Biochemist: The target is a response regulator receiver from Rubinisphaera: MTLTSRHVVVLEDCDEDFATVKEASTQWSQPVRITRFTQLQPALEAIEQESFEPPVLFLLDLSVPGGSGLELLQAIKKHARLRVIPTVILSTTDNPAEIRSCYKAHANAFHMKEMETPRMVNLVSSIFQYWLGRVRLVDPARNLLRG
The starting minibinder is: MDELKDKLAYLARKATDIYYKYKNGEVDLEDALKRLKRLYEDYDYLSKKFRRYLAKYGDDNEDDYKFERQLKKILYKAYRAVRKDVEKAEKRSR

Backbone model:
């Protein structure tokens, strides 16, 4: 028997937006554990070393110190075990070329950030309600056992 | 192209200047929020012209799109920081 907590990995250097993610997580009906990366390179190293418990959702900002969230998206989707985990992009811009690049790299969704906190909380809450509550997810424990 | 990039960069620098003036007490909370929102709107308008230019005359250089996104993030972060301070003041005030 395996107990799985709702684990979400977030790439976000903006403290105010991360606070919004935390606020949205408290509105979710079950406990959510969040692992935050504020820079690209530590996140890439964590993927390569498999140094975190596999999450049920990745939430990535495209703009972070050290590079682009697109690079992390690519690393996740090339990873044999992590590529099945929903990966959602949040960005300050909705440039068509960048949206296309994210979907070509197998992003599961792309959202433009909101400037006002209530709208940003609503956006992140909707992401949690959909991906954590309504979507059937691959069970990380079973995926690891099959190896 | 260079002129548009210079204008976008200028708007981002102005947003940074306003944010520091706010932190130094030279500009109050309401004024900082109003000025940062206006700078973000000016940026958004100009960035649409920049993207139209890239679509028409550019060579699909991802560096130019990345440049625009990185500058927009600067203005966005400045506004969000001031906006969050407004929300904190409102929550403490009943």
């Amino acid at each position: 028997m395996t107990l799985t907590s709702r684990h979400v990995v977030v790439l976000e250097d903006c403290d105010e937006d991360f606070a919004t993610v935390k606020e949205a997580s408290t509105q979710w009906s079950q406990p959510v554990r969040i692992t935050r990366f504020t820079q690209l390179q530590p996140a890439l190293e964590a993927i390569e070393q498999e140094s975190f418990e596999p999450p049920v959702l990745f939430l990535l900002d495209l703009s972070v110190p050290g590079g682009s969230g697109l690079e992390l998206l690519q690393a996740i989707k090339k990873h044999a075990r992590l590529r099945v985990i929903p990966t959602v992009i949040l960005s300050t811009t909705d440039n068509p070329a960048e949206i296309r690049s994210c979907y070509k790299a197998h992003a599961n969704a792309f959202h433009m950030k909101e400037m006002e906190t209530p709208r940003m909380v609503n956006l992140v809450s909707s992401i949690f309600q959909y991906w954590l509550g309504r979507v059937r997810l691959v069970d990380p424990a079973r995926n690891l056992l099959r190896g | 192209m260079d002129e548009l990039k210079d204008k976008l960069a200028y708007l981002a620098r102005k947003a940074t200047d306003i944010y520091y003036k706010y932190k130094n007490g030279e500009v109050d909370l309401e004024d900082a929020l109003k000025r940062l929102k206006r700078l973000y709107e000016d940026y958004d308008y100009l960035s649409k012209k920049f993207r139209r230019y890239l679509a028409k005359y550019g060579d699909d250089n991802e560096d130019d799109y990345k440049f625009e996104r990185q500058l927009k993030k600067i203005l966005y972060k400045a506004y969000r920081a001031v906006r969050k301070d407004v929300e904190k003041a409102e929550k403490r005030s009943r």

Structural biologist: However plausible they seem, all the structures and binding effects here are computed, not measured.

Biochemist: The first mutant is Y79N/K84W, in the binder's third helix. What do those positions touch?

Structural biologist: Tyr79 packs against the target's Met115 and Glu116 and hydrogen-bonds to the latter, while Lys84 rests on its Glu16. Predicted affinity rises, and this becomes the running best. Asn79 keeps only Met115, but Trp84 spans the target's Glu16, Ala19 and Thr117, and the binder's Arg80 and Arg83 gain packing. The broad indole plausibly covers more surface, though neither substitution is tested alone.

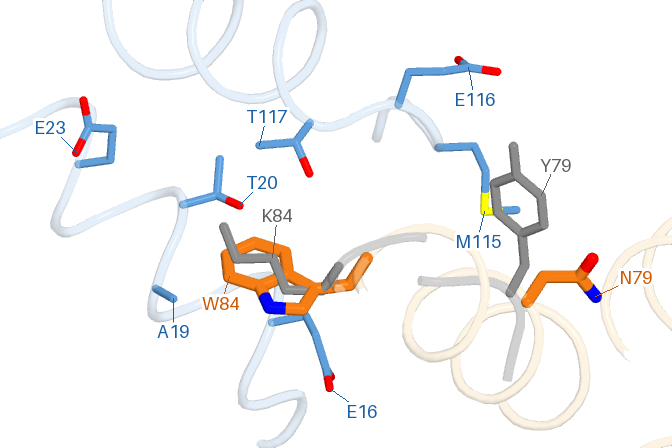
K84W and Y79N near the target's Glu16, Ala19, Met115 and Thr117, with old side chains gray, new ones orange and target residues blue. Only one of the repeated predictions is pictured each time, with dashes for its possible hydrogen bonds; a bond that most other predictions lack is treated as absent in the text.

Biochemist: What about R69S/Y76R/K77Q/E87L, along the same helix?

Structural biologist: Arg69 forms a salt bridge with the target's Glu98, and Lys77 with its Asp13. Tyr76 hydrogen-bonds to the target's Asp17, and Glu87 to its Thr117. The mutant ranks far worse, with no reliable pose. Removing so many polar partnerships probably costs too much, but no single substitution can be blamed.

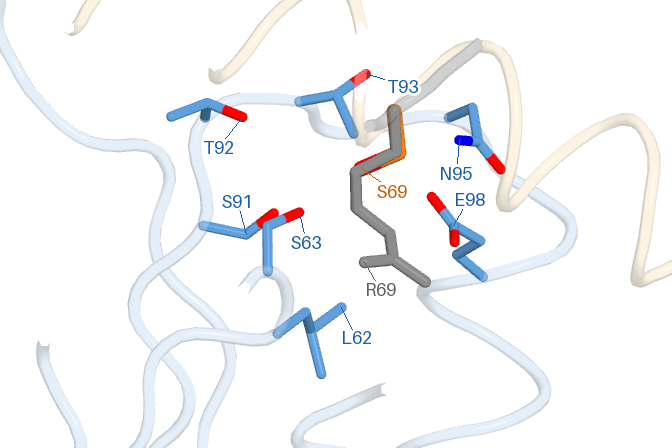
R69S laid onto the earlier pose, near the target's Leu62, Ser63, Thr93 and Glu98.

Biochemist: How does N79I/W84S fare?

Structural biologist: Asn79 lies against the target's Met115, and Trp84 covers its Glu16, Ala19 and Thr117. Predicted binding is weaker. Ile79 still reaches Met115, but Ser84 only grazes Glu16, and the binder's Arg80 loses its hydrogen bond to the target's Thr20. I suspect the missing indole, although both positions change.

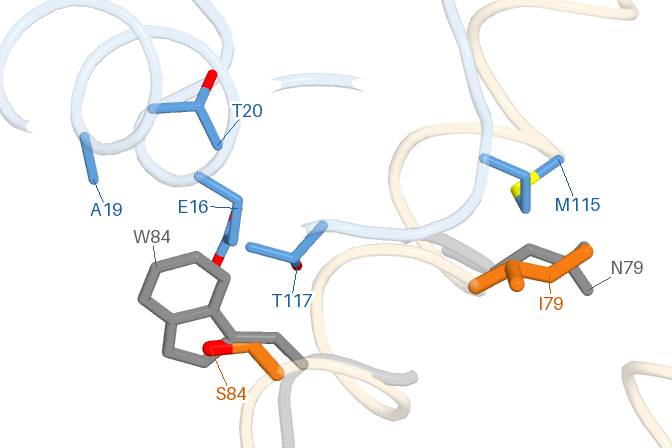
W84S and N79I beside the target's Glu16, Ala19, Met115 and Thr117.

Biochemist: And two leucines, K72L/Y76L?

Structural biologist: Lys72 hydrogen-bonds to the backbone of the target's Thr92. Tyr76 nestles among its Asp17, Thr92, Lys113 and Met115, bonding to Asp17 and the Glu114 backbone. Predicted affinity falls sharply, and the binder's placement becomes uncertain. Leucine side chains cannot make those hydrogen bonds, which may explain it.

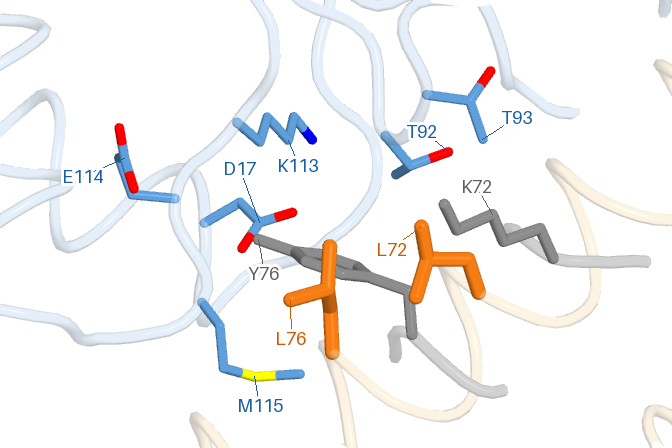
Y76L and K72L near the target's Asp17, Thr92, Lys113 and Met115.

Biochemist: What happens with Y40D/E62I?

Structural biologist: Tyr40, in the second helix, leans on the target's Met115, and Glu62, in the third, hydrogen-bonds to its Ser101. The mutant ranks about level with the running best and is not kept. Asp40 hardly reaches Met115, Ile62 packs against the target's Ala97 and Glu98, and the binder's Lys72 loses its backbone hydrogen bond. Gains and losses may cancel.

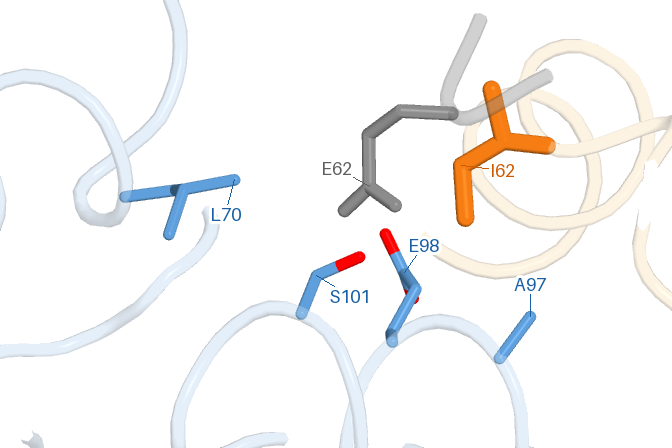
E62I beside the target's Ala97, Glu98 and Ser101.

Biochemist: R51D reverses a charge in the second helix. What does that do?

Structural biologist: In the running best, Arg51 only brushes the target's Thr93 and Asn95. Predicted binding is much weaker, and no trustworthy pose emerges. Such light contacts don't explain so large a drop.

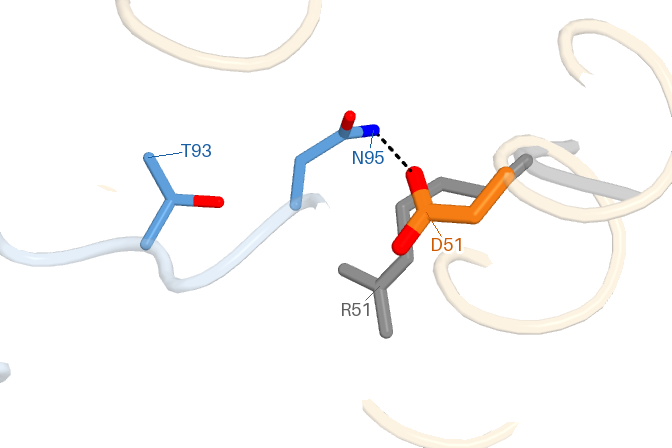
R51D near the target's Thr93 and Asn95.

Biochemist: What do the residues replaced in Y65L/K72F/K73R/Y76L contribute?

Structural biologist: Tyr65 lies over the target's Asn95, Ala97 and Glu98, and Lys73 forms salt bridges with its Asp13 and Asp61. Lys72 and Tyr76 both meet its Thr92. This ranks far lower, without a dependable pose. Arginine preserves the charge at 73, but the hydrogen-bonding groups at 72 and 76 are gone again, a possible cause.

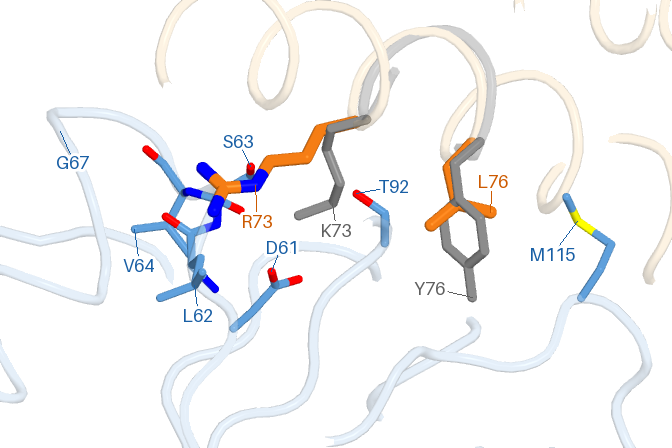
K73R and Y76L laid onto the earlier pose, near the target's Asp61, Ser63, Thr92 and Met115.

Biochemist: What about swapping an acid for its amide, E87Q?

Structural biologist: Glu87 hydrogen-bonds to both the side chain and backbone of the target's Thr117. Predicted affinity falls. Gln87 still packs there but makes neither bond, and a few binder contacts elsewhere disappear. A carboxylate accepts hydrogen bonds through both oxygens, which likely suits this threonine better.

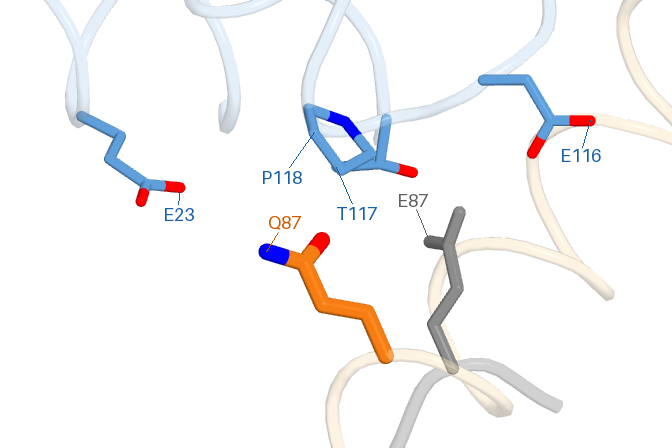
E87Q beside the target's Glu116, Thr117 and Pro118.

Biochemist: And R69M/Y76D?

Structural biologist: Besides pairing with the target's Glu98, Arg69 hydrogen-bonds to its Ser63 and Leu62 backbone, while Tyr76 bonds to its Asp17. The mutant ranks much worse and cannot be placed with confidence. Methionine lacks arginine's charge and donors, and Asp76 would put one acid near another. Either could be responsible.

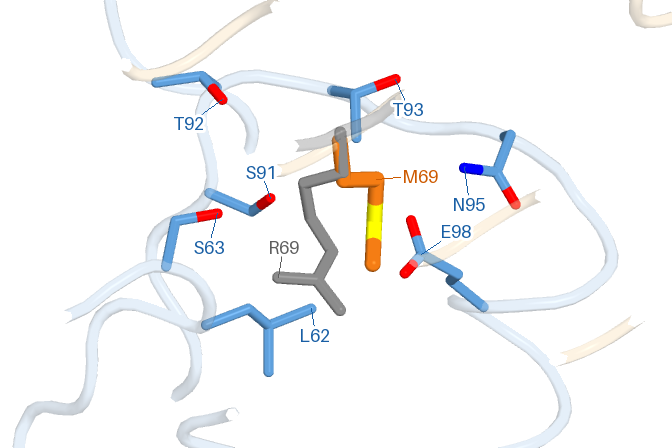
R69M laid onto the earlier pose, near the target's Leu62, Ser63 and Glu98.

Biochemist: K73L/R80T replaces two basic residues. What are their partners?

Structural biologist: Lys73 pairs with the target's Asp13 and Asp61. Arg80 pairs with its Asp17 and hydrogen-bonds to its Thr20 and Thr117. Predicted binding is far weaker, with no convincing pose. This acidic patch presumably needs positive partners.

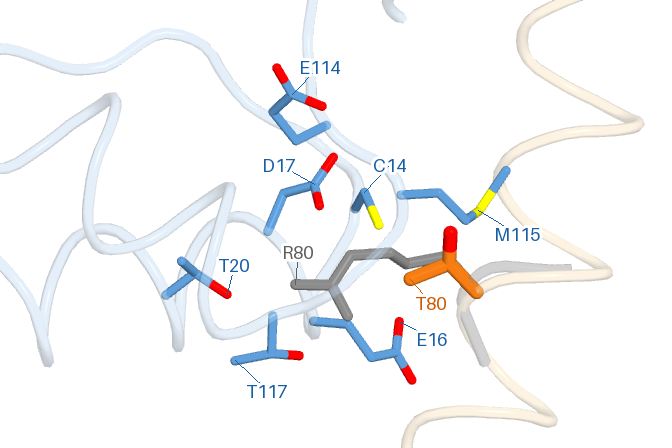
R80T laid onto the earlier pose, near the target's Asp17, Thr20 and Thr117.

Biochemist: What if position 73 stays polar, in K73Q/R80T?

Structural biologist: The same salt bridges are involved, along with Lys73's hydrogen bond to the target's Ser63 backbone. Predicted affinity again falls steeply, and the pose is unresolved. Polarity without charge may be insufficient, but both mutants share R80T, which could account for both results.

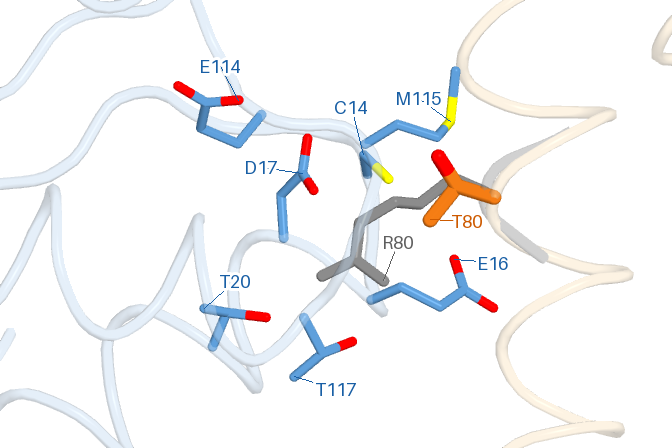
R80T laid onto the earlier pose, among the target's Glu16, Asp17 and Met115.

Biochemist: How about D60Y/Y65Q/E68N/W84N?

Structural biologist: Asp60, in a binder loop, has no lasting target contact, and Glu68 just skims the target's Thr93 and Asn95. Tyr65 and Trp84 pack at opposite ends of the interface. The mutant ranks far lower, leaving no credible pose. Losing both aromatic rings is my best guess at why.

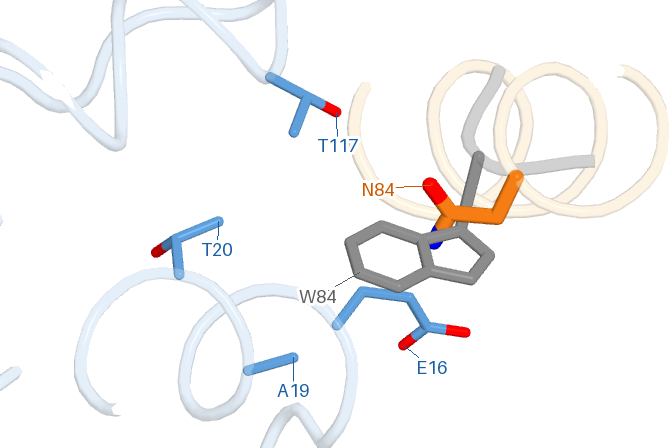
W84N near the target's Glu16, Ala19 and Thr117.

Biochemist: What does N79F do?

Structural biologist: Asn79 sits against the target's Met115. Predicted binding is stronger, making this the running best. Phe79 touches the same methionine, and an aromatic ring probably suits that nonpolar, sulfur-containing side chain better than an amide does. The gain comes even though the binder's Tyr65 loses contact with the target's Glu98, and Tyr76 its bond to the Glu114 backbone.

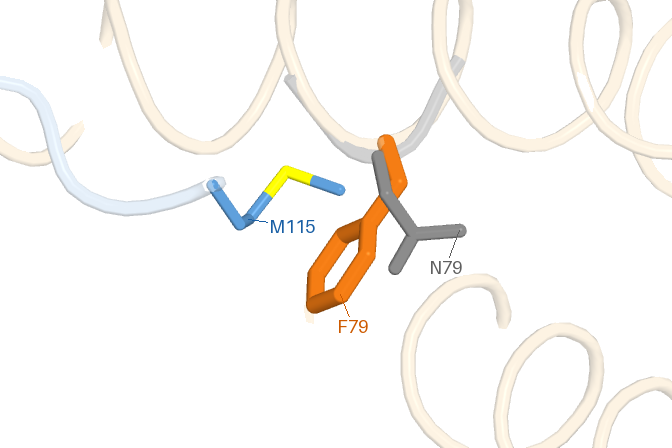
N79F beside the target's Met115.

Biochemist: And E62R/R69D/K73L/A81E?

Structural biologist: Glu62 and Ala81 lie at the fringe, near the target's Ser101 and Glu16 respectively. Arg69 pairs with its Glu98, and Lys73 with its Glu12, Asp13 and Asp61. Predicted affinity falls a long way, and no pose is well supported. Asp69 would likely repel Glu98, while Leu73 offers the acidic cluster no countercharge.

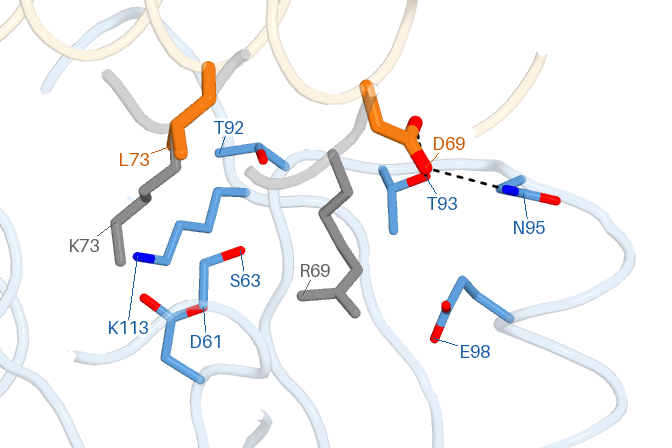
R69D and K73L near the target's Asp61, Ser63 and Glu98.

Biochemist: How does D44E/R51D/A81S/R83V compare?

Structural biologist: Asp44, in the second helix, makes no consistent target contact, and Arg51 now hydrogen-bonds to the target's Thr93. Ala81 grazes its Glu16, and Arg83 packs against Met115 while forming a salt bridge with Glu116. The mutant ranks higher and becomes the running best. Val83 keeps the Met115 contact, while Glu44, Asp51 and Ser81 only brush the target's Met112, Asn95 and Glu16 respectively. Valine may suit the methionine, but the contacts don't settle the credit.

Biochemist: Yet R51D alone ranks far worse.

Structural biologist: In a different background, yes. Its effect seems to depend on the surrounding sequence, and nothing shows that it helps here.

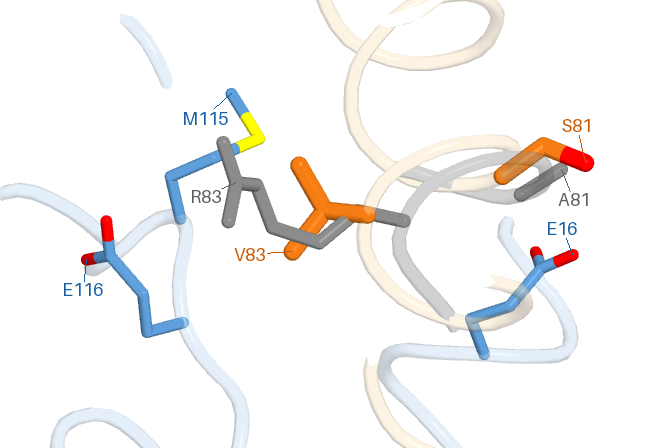
R83V and A81S near the target's Glu16, Met115 and Glu116.

Biochemist: What about Q70V/R94N?

Structural biologist: Gln70 is only marginally in contact with the target's Ser63, and Arg94, at the binder's C-terminus, has no regular partner. Predicted binding is essentially unchanged, so the running best stands. The replacements are just as detached, suggesting that these positions contribute little.

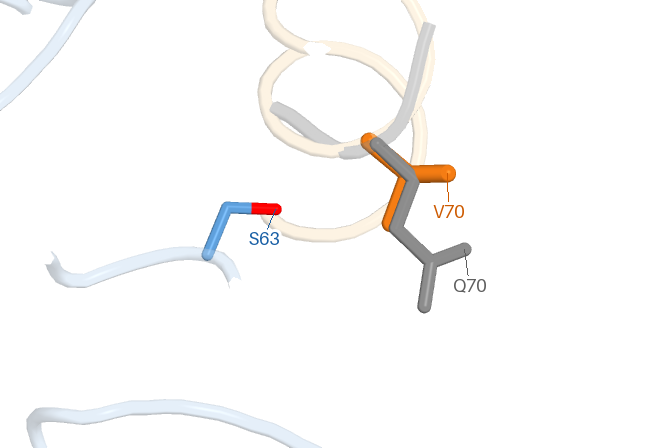
Q70V near the target's Ser63.

Biochemist: Which design is best overall?

Structural biologist: The one carrying D44E/R51D/Y79F/A81S/R83V/K84W, which ranks far better than the start and has a confidently predicted interface: MDELKDKLAYLARKATDIYYKYKNGEVDLEDALKRLKRLYEDYEYLSKKFDRYLAKYGDDNEDDYKFERQLKKILYKAFRSVVWDVEKAEKRSR

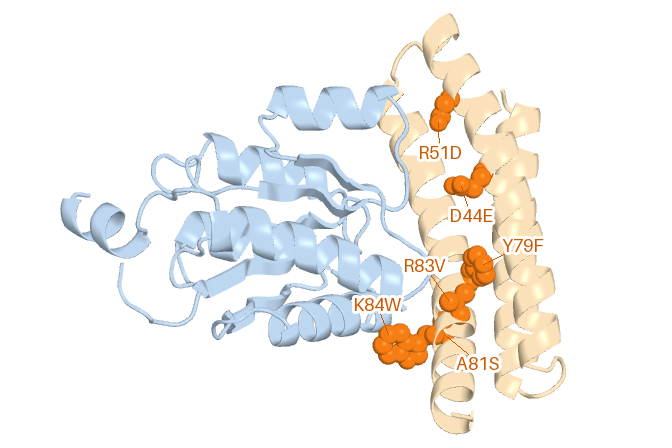
The final complex, with the target pale blue, the binder pale orange and side chains that differ from the start as orange spheres.

Biochemist: So what does this target want from a binder?

Structural biologist: The predictions favor a helix presenting long, positive side chains to the target's acids: Arg69 to Glu98, Lys73 to Asp13 and Asp61, Lys77 to Asp13, and Arg80 to Asp17. Among them, the binder's Lys72 and Tyr76 supply hydrogen bonds to the target's Thr92 backbone and Asp17. These residues only ever change in combination, so their individual importance is inferred.

Around the target's Met115, the predictions favor nonpolar packing from Phe79, with Val83 and Tyr40 alongside. They also favor broad rings at the ends, Trp84 over the target's Glu16 and Ala19 and Tyr65 over its Asn95 and Ala97, plus a carboxylate at binder position 87 for its Thr117. The clearest single-substitution evidence is for Phe79 and Glu87. Avoid neutralizing or reversing the central positive charges, replacing Tyr76, shrinking Trp84 or turning Glu87 into an amide, and treat position 51 as dependent on context.